Computed effects of mutations in a 69-residue minibinder against a putative tagatose 6-phosphate kinase

The target is a putative tagatose 6-phosphate kinase from Bacteria, in a construct that may be one domain of the protein.

Target sequence: MKHLTEMVRQHKAGKTNGIYAVCSAHPLVLEAAIRYTSANQTPLLIEATSNQVDQFGGYTGMTPADFRGFVCQLADSLNFPQDALILGGDHLGPNRWQNLPAAQAMANADDLIKSYVAAGFKKSTLIAACPVRTIRFP

Starting binder sequence: DVYGGKMTEKELKELVEKAKKNGFLKVPVNPDDADKIIDQFMEKHPEVFVIAFKKSKVLTIIPYETFLN

Predicted starting complex, target first:
């Protein structure tokens, strides 16, 4: 795990507008980002891409609701206040369906955005309630 | 085909290989056994991330390499 900890410090983590931000869905990257930002210092922005997480699960198998649940449970296990988490979507648009007719690609993109909003990403107040069971990591 | 109880190494290995082939795998699980099965994966197959979402009778098995794309 020590190589992964070093990878997390190099992975897209950085300060944006006075808050720390990370664009990753990787559980160990997110764990290290939460540990780095500590519960009482700054909010943490976590962004997932539509390739990673979408209404159909993306390549991780997680919908936006699943991903929120995962991140909330991870933060709770690390004693990070959930009201200091900000969730956002990155690259939310029709481009992952660019091989479809434009109307269908736009409909899928609309559903993508609706699923992110329904899960509390960037257009909703972050909700402290966490529906995910306890997770264990190596 | 609901997984439960203590899983054999053959069963764990088969699920890991399917998850690697598909990028992830979702399998039905007896909720009472989910945490124990997750512990088995963590001990024997640390190359995968395994999670059970609340109200779900499903384990989601994701190789860590899937998150690097």
């Amino acid at each position: 795990m020590k190589h992964l900890t070093e990878m997390v410090r190099q992975h897209k983590a950085g300060k944006t507008n006075g808050i720390y931000a990370v664009c990753s869905a990787h559980p160990l990257v997110l764990e290290a980002a939460i540990r780095y930002t500590s519960a009482n210092q700054t909010p943490l922005l976590i962004e997932a891409t539509s390739n990673q997480v979408d209404q159909f699960g993306g390549y991780t198998g997680m919908t936006p609701a699943d991903f929120r649940g995962f991140v909330c449970q991870l933060a709770d296990s690390l004693n990070f206040p959930q009201d200091a988490l900000i969730l956002g979507g990155d690259h939310l648009g029709p481009n992952r369906w660019q091989n479809l007719p434009a109307a269908q690609a736009m409909a899928n993109a609309d559903d993508l955005i609706k699923s992110y909003v329904a899960a509390g990403f960037k257009k909703s107040t972050l909700i402290a309630a966490c529906p995910v069971r306890t997770i264990r990591f190596p | 085909d609901v997984y439960g109880g203590k899983m054999t190494e053959k069963e764990l290995k088969e699920l890991v290989e399917k998850a690697k082939k598909n990028g992830f795998l979702k399998v039905p699980v007896n909720p009472d056994d989910a945490d124990k099965i997750i512990d088995q994966f963590m001990e024997k197959h640390p190359e995968v991330f395994v999670i059970a979402f609340k109200k779900s009778k499903v384990l989601t098995i994701i190789p860590y390499e899937t998150f690097l794309n």

Structures and outcomes alike are computed, not measured: each comparison rests on how a model scores the predicted interface, and no assay has tested any of them.

The first variant carries D39Y+K54W. In the starting design, D39 lies on helix 2 of the binder without a steady target contact, while K54, in a loop, packs against target P131. The variant scores level with the starting design, which remains the working design. W54 loses the contact with P131, Y39 gains none, and the binder's pose shifts. The contact made by K54 therefore seems to matter little to the score, at least alongside D39Y.

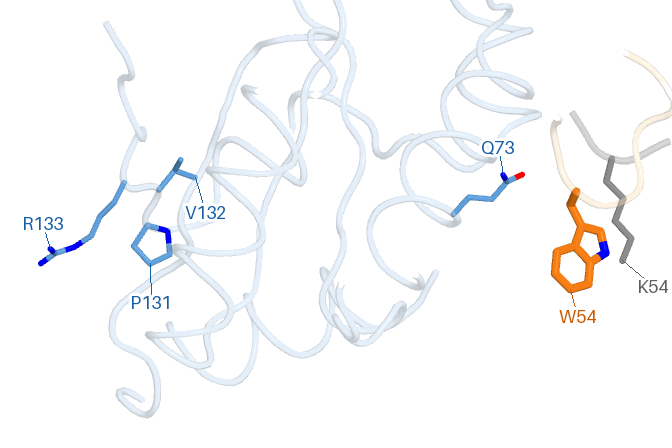
Close-up of K54W, with the old side chain in gray, the new one in orange and target residues Q73, P131, V132 and R133 in blue. Only one of the repeated predictions is pictured each time, with dashes for its possible hydrogen bonds; the text counts only contacts that most of the models share.

The next variant combines D35V+F67L. D35, on binder helix 2, forms a salt bridge with target R133, and F67, in a loop near the C-terminus, packs against target A25, H26, P27, T60 and M62. The variant scores below the working design, which is kept, and its pose is not predicted with confidence. Valine has no charge to pair with R133 and leucine has no aromatic ring, so either mutation could contribute; the pair does not separate them.

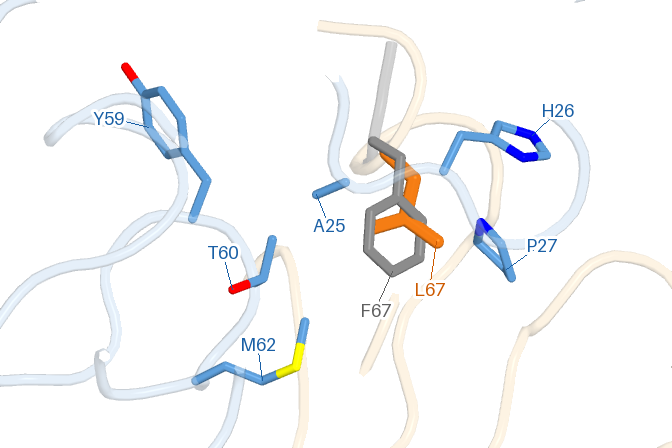
Close-up of F67L with target residues A25, H26, P27, Y59, T60 and M62.

G23V+A34P+F49L+F53Y changes four binder positions. G23 only grazes target Y59, and A34 on helix 2 has no steady contact. F49, on strand 2, packs against target P27 and F70, and F53, in the loop that follows, covers target M62, D66 and F70. The variant is predicted to impair binding, and the working design stands. The model settles on no dependable interface, so the new contacts cannot be read. Proline tends to disrupt helices, which makes A34P one plausible contributor among the four.

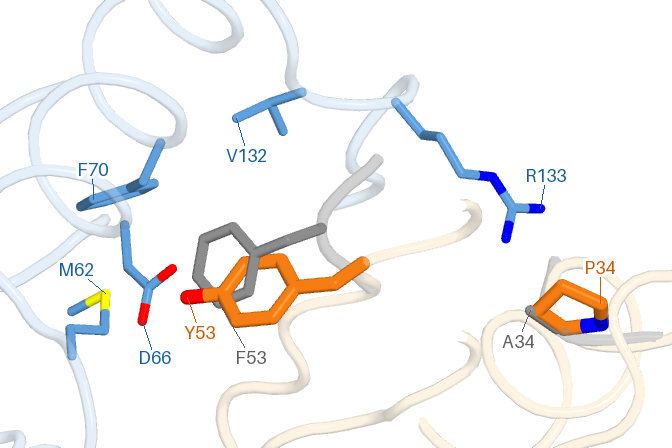
Close-up of F53Y and A34P, with the variant laid onto the earlier design's pose and target residues M62, D66, F70, V132 and R133 drawn.

F24L+D35W+P46A+L68N also changes four positions. F24, in a loop, packs against target T60 and G61; D35 pairs with target R133; L68, near the C-terminus, packs against target H26; and P46, in a loop, has no steady contact. By the score this variant is inferior to the working design, which is retained. Its pose is uncertain. Tryptophan cannot replace the negative charge that D35 offers R133, a likely but unisolated part of the loss.

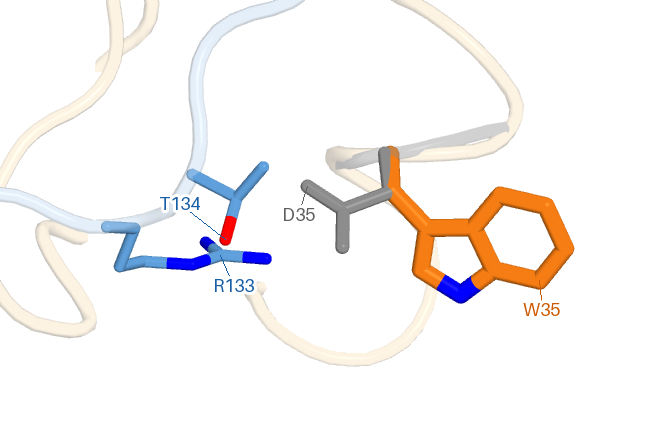
Close-up of D35W, with the variant laid onto the earlier design's pose and target residues R133 and T134 drawn.

A34M+F53N pairs a helix 2 position that has no steady contact with the loop phenylalanine that packs against target M62, D66 and F70. The variant is predicted to bind more weakly than the working design, which does not change. No reliable pose emerges. Asparagine is smaller and more polar than phenylalanine and would be expected to cover M62 and F70 less well, though A34M may also contribute.

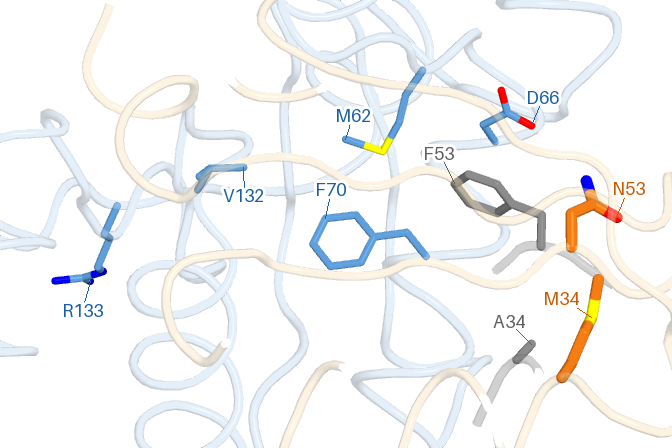
Close-up of F53N and A34M with target residues M62, D66, F70, V132 and R133.

P31K+F53Y returns to position 53, this time with a mutation at P31, a helix 2 residue that has no steady target contact. The variant scores below the working design, so neither mutation is kept. Here too the predicted pose is unreliable. Tyrosine keeps the aromatic ring and adds a polar hydroxyl, which may sit poorly against a largely hydrophobic patch, but the contacts cannot confirm this.

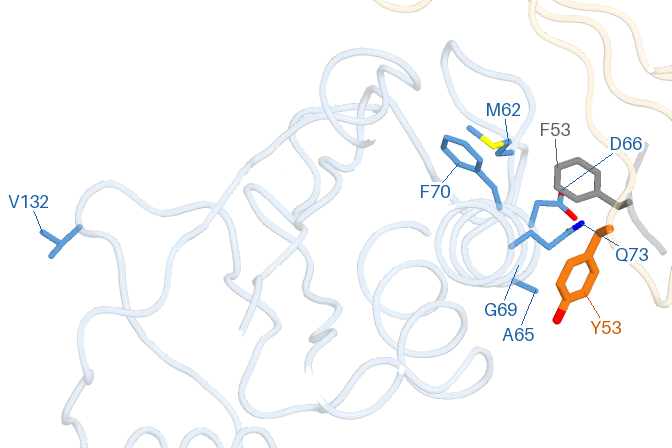
Close-up of F53Y with target residues M62, A65, D66, G69, F70, Q73 and V132.

F24Q+K54R changes two loop residues of the binder: F24, which packs against target T60 and G61, and K54, which packs against target P131. The variant is predicted to diminish binding, and the working design is unchanged. Confidence in the pose is lost. Arginine preserves the positive charge of K54, whereas glutamine gives up the aromatic surface of F24, so F24Q is the likelier cause, though not an isolated one.

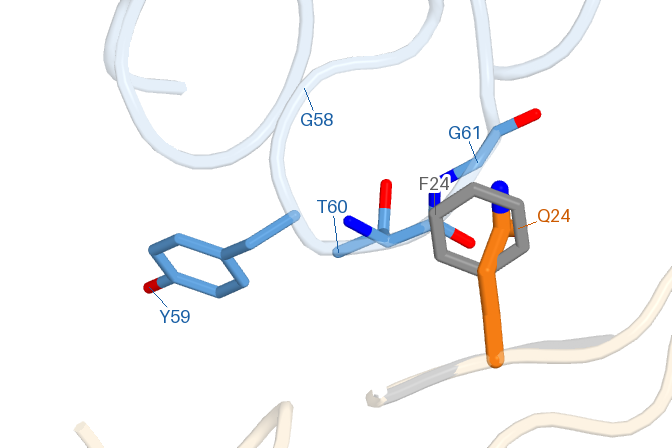
Close-up of F24Q, with the variant laid onto the earlier design's pose and target residues G58, Y59, T60 and G61 drawn.

D1P+L68D alters both ends of the binder. D1 has no steady target contact, and L68 packs against target H26. The score hardly separates this variant from the working design, which stays in place. D68 makes only marginal contact with H26, P1 makes none that is steady, and the pose shifts. The hydrophobic contact of L68 appears dispensable in this pairing.

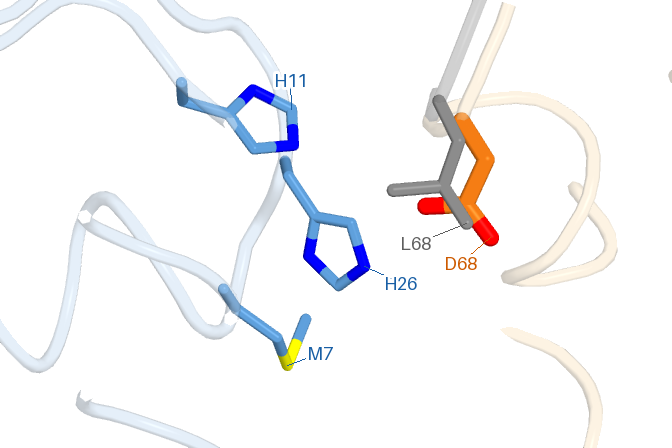
Close-up of L68D with target residues M7, H11 and H26.

M42A+T60S shortens two binder side chains. M42, on helix 2, has no steady target contact, and the binder's T60, on strand 3, has only a slight one with the target's own T60. The variant scores above the working design and replaces it, so A42 and S60 are carried forward. Neither new residue has a steady target contact, although the pose shifts. The contacts do not explain the gain.

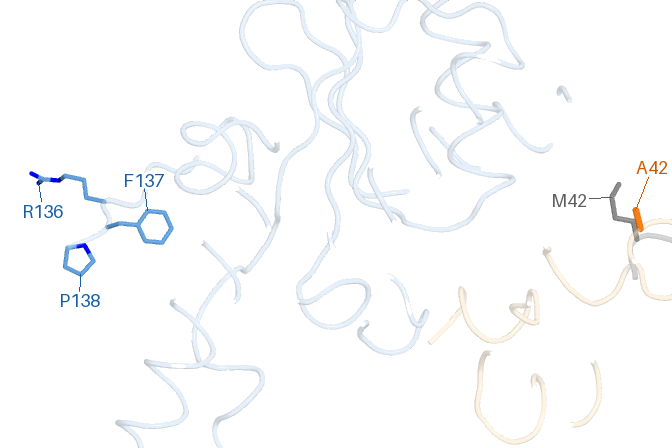
Close-up of M42A with target residues R136, F137 and P138.

A42R+F53S builds on that design. A42 still has no steady contact, and F53 now packs against target D66 and F70. The variant is predicted to bind far more tightly and becomes the working design, carrying R42 and S53 forward. S53 packs against target Q73 and D76, while R42 touches nothing steadily. With the shift in pose, F24 gains target M62 and D66 but loses T60, F49 gains target L28, and K26 gives up its contacts with target G61, including a hydrogen bond to the G61 backbone. A small polar serine plausibly suits the polar pair Q73 and D76, but the contribution of A42R is not isolated.

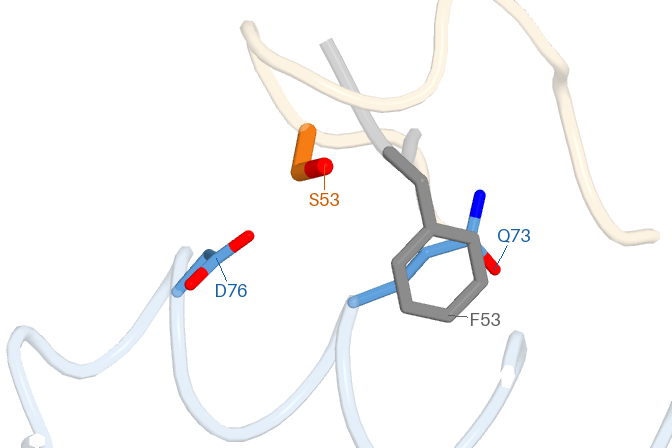
Close-up of F53S, with the old binder laid onto the new pose and target residues Q73 and D76 drawn.

I62L+T66I changes a strand 3 residue that packs against target F70 and a loop residue that packs against target T60. The variant scores about the same as the working design, which keeps I62 and T66. L62 reaches target P27 and M62 as well as F70, and I66 still packs against T60. F24 also gains a backbone hydrogen bond with T60, and S60 packs against F70. Leucine and isoleucine are alike in size and polarity, which fits the small effect at position 62; the added contacts bring no clear benefit.

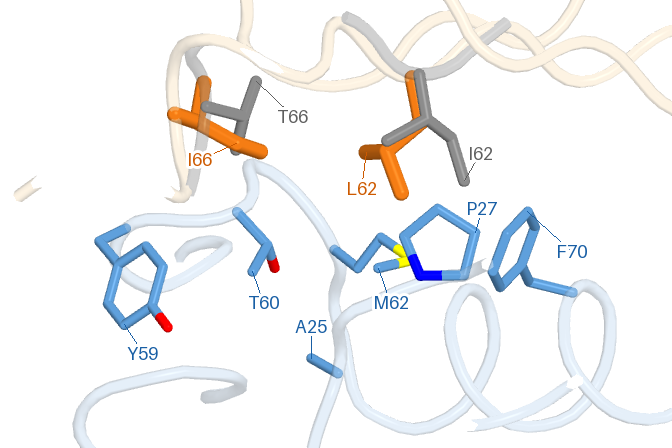
Close-up of I62L and T66I with target residues A25, P27, Y59, T60, M62 and F70.

K26S+D39E+S53P+S56D brings together four mutations. In the working design, K26 on strand 1 forms a salt bridge with target D66, S53 packs against target Q73 and D76, and S56, in a loop, hydrogen-bonds to Q73. D39 has no steady contact. By the score the variant is far inferior, and all four mutations are dropped. The predicted pose is no longer dependable. Serine cannot supply the positive charge that pairs with D66, a probable contributor, but the other mutations may share the effect.

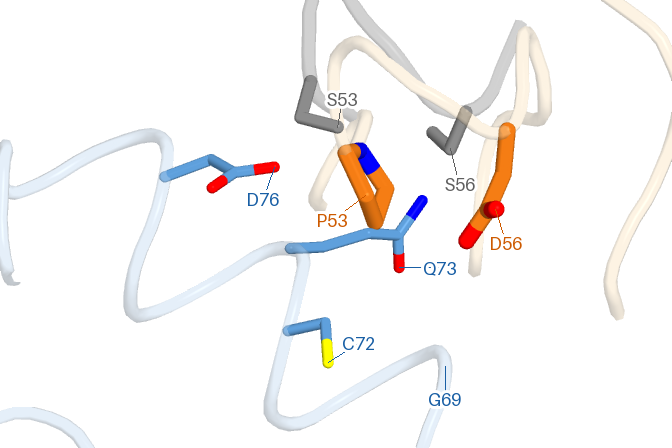
Close-up of S53P and S56D, with the variant laid onto the earlier design's pose and target residues G69, C72, Q73 and D76 drawn.

G23S+S56N alters G23, which merely brushes target T60, and S56, which hydrogen-bonds to target Q73. The variant is predicted to impair binding severely, and the working design holds. S23 packs against T60, and T66 and F67 both gain target Y59. N56, however, has no steady contact, V58 loses its backbone hydrogen bond to Q73, S53 loses D76, and F49 loses target L74. Asparagine is polar too, but larger than serine, and its size may disturb this region.

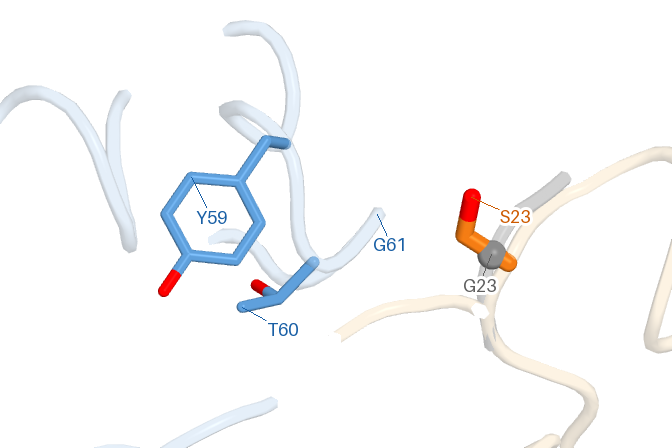
Close-up of G23S with target residues Y59, T60 and G61.

F24Y+Y64A affects two aromatic loop residues. F24 packs against target G61, M62 and D66, and Y64 packs against target H26 and L28. The variant scores far below the working design, which is retained. Y24 keeps all three contacts of F24, whereas A64 has none that is steady. F49 gains H26 but loses F70 and L74, and F67 loses T60. Alanine is probably too small to replace the tyrosine surface, although a cost from F24Y cannot be excluded.

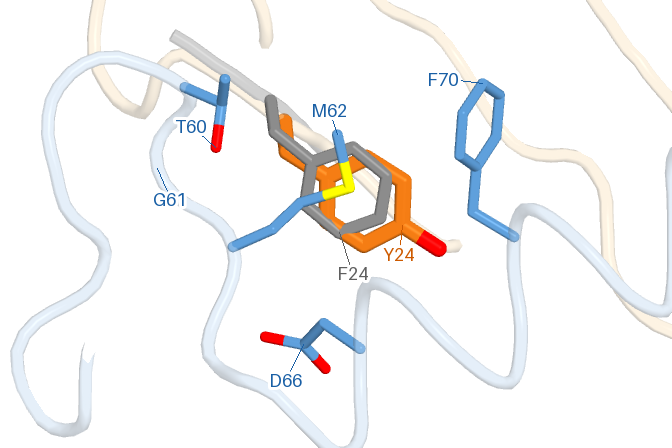
Close-up of F24Y with target residues T60, G61, M62, D66 and F70.

F24L+F67M replaces two phenylalanines: F24, with the contacts just described, and F67, which packs against target A25, H26, P27 and T60. The variant is predicted to bind much more weakly, so both phenylalanines stay. No trustworthy pose is obtained. Leucine and methionine are hydrophobic but not aromatic, which suggests that greasy character alone is not enough here, without showing which position matters more.

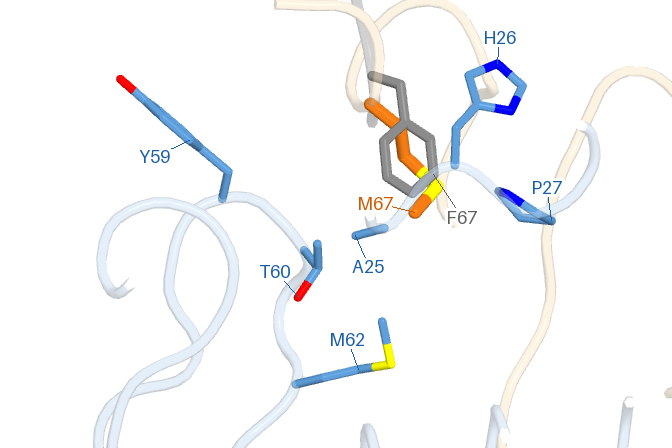
Close-up of F67M with target residues A25, H26, P27, Y59, T60 and M62.

D1P+E11Q+G23A+A52G spans four positions. D1 and E11, the latter on helix 1, have no steady target contact; G23 just touches target T60, and A52, in a loop, just touches target Q73 and S77. The variant is superior to the working design by the score and takes its place with all four mutations. A23 packs against T60, G52 keeps only its slight contacts, and P1 and Q11 remain without steady ones. F67 gains target Y59, T66 exchanges T60 for Y59, and S53 loses Q73. The small methyl group of alanine may help at T60, but no single mutation can be credited.

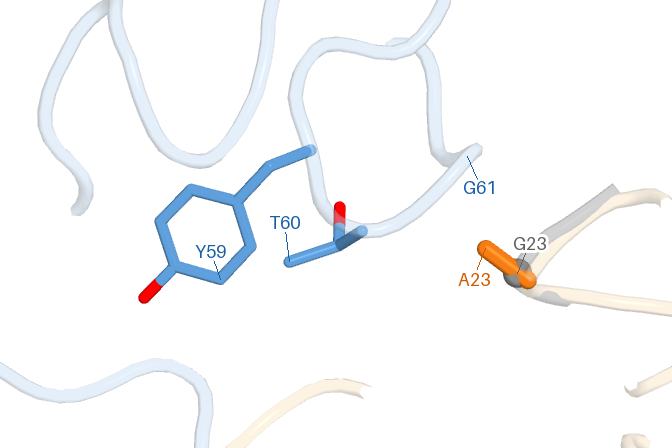
Close-up of G23A with target residues Y59, T60 and G61.

This is the best design overall, and it scores far above the starting design. It differs by D1P, E11Q, G23A, M42R, A52G, F53S and T60S.

Final binder sequence: PVYGGKMTEKQLKELVEKAKKNAFLKVPVNPDDADKIIDQFREKHPEVFVIGSKKSKVLSIIPYETFLN

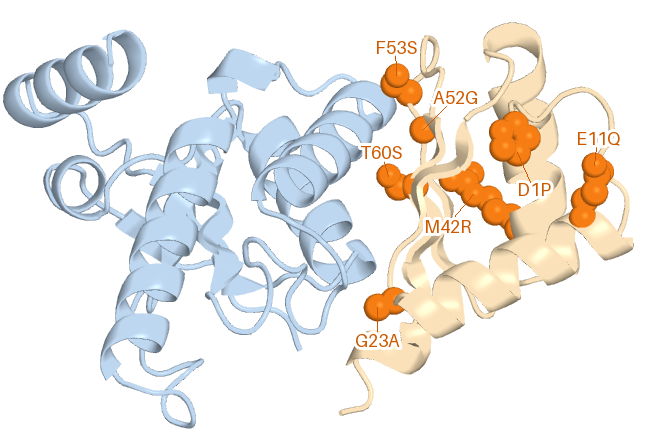
The whole final complex, with the target in pale blue, the binder in pale orange and the side chains that differ from the start shown as orange spheres.

The predictions favor a binder that lays a hydrophobic, largely aromatic surface on this target. F49, I51 and I62 cover target F70, joined variously by P27, L28, M62, Q73 and L74, while Y64 meets H26 and L28. F24 and F67 flank this core, at G61, M62 and D66 and at A25, H26, P27, Y59 and T60 respectively. Every replacement tried at F24 (leucine, glutamine, tyrosine) and at F67 (leucine, methionine) sits in a variant that scores lower, always with another mutation, so keeping phenylalanine at both is the safer choice. Position 62 seems to tolerate leucine.

Beside the core, the target calls for matched polar groups: a positive charge at position 26 for D66, and a small polar side chain at position 53, where S53 hydrogen-bonds to D76. Tyrosine, asparagine and proline at 53 all appear in lower-scoring variants, though never alone. The backbone of V58 and the side chain of S60 both hydrogen-bond to Q73. Position 56 is best left as serine, since aspartate and asparagine there each accompany a large loss. Position 23 favors a small residue, with alanine in the best design, but valine and serine in variants that score lower. What to avoid, on this evidence, is trimming the aromatic residues, removing the charge that faces D66, or crowding the region around Q73 and D76.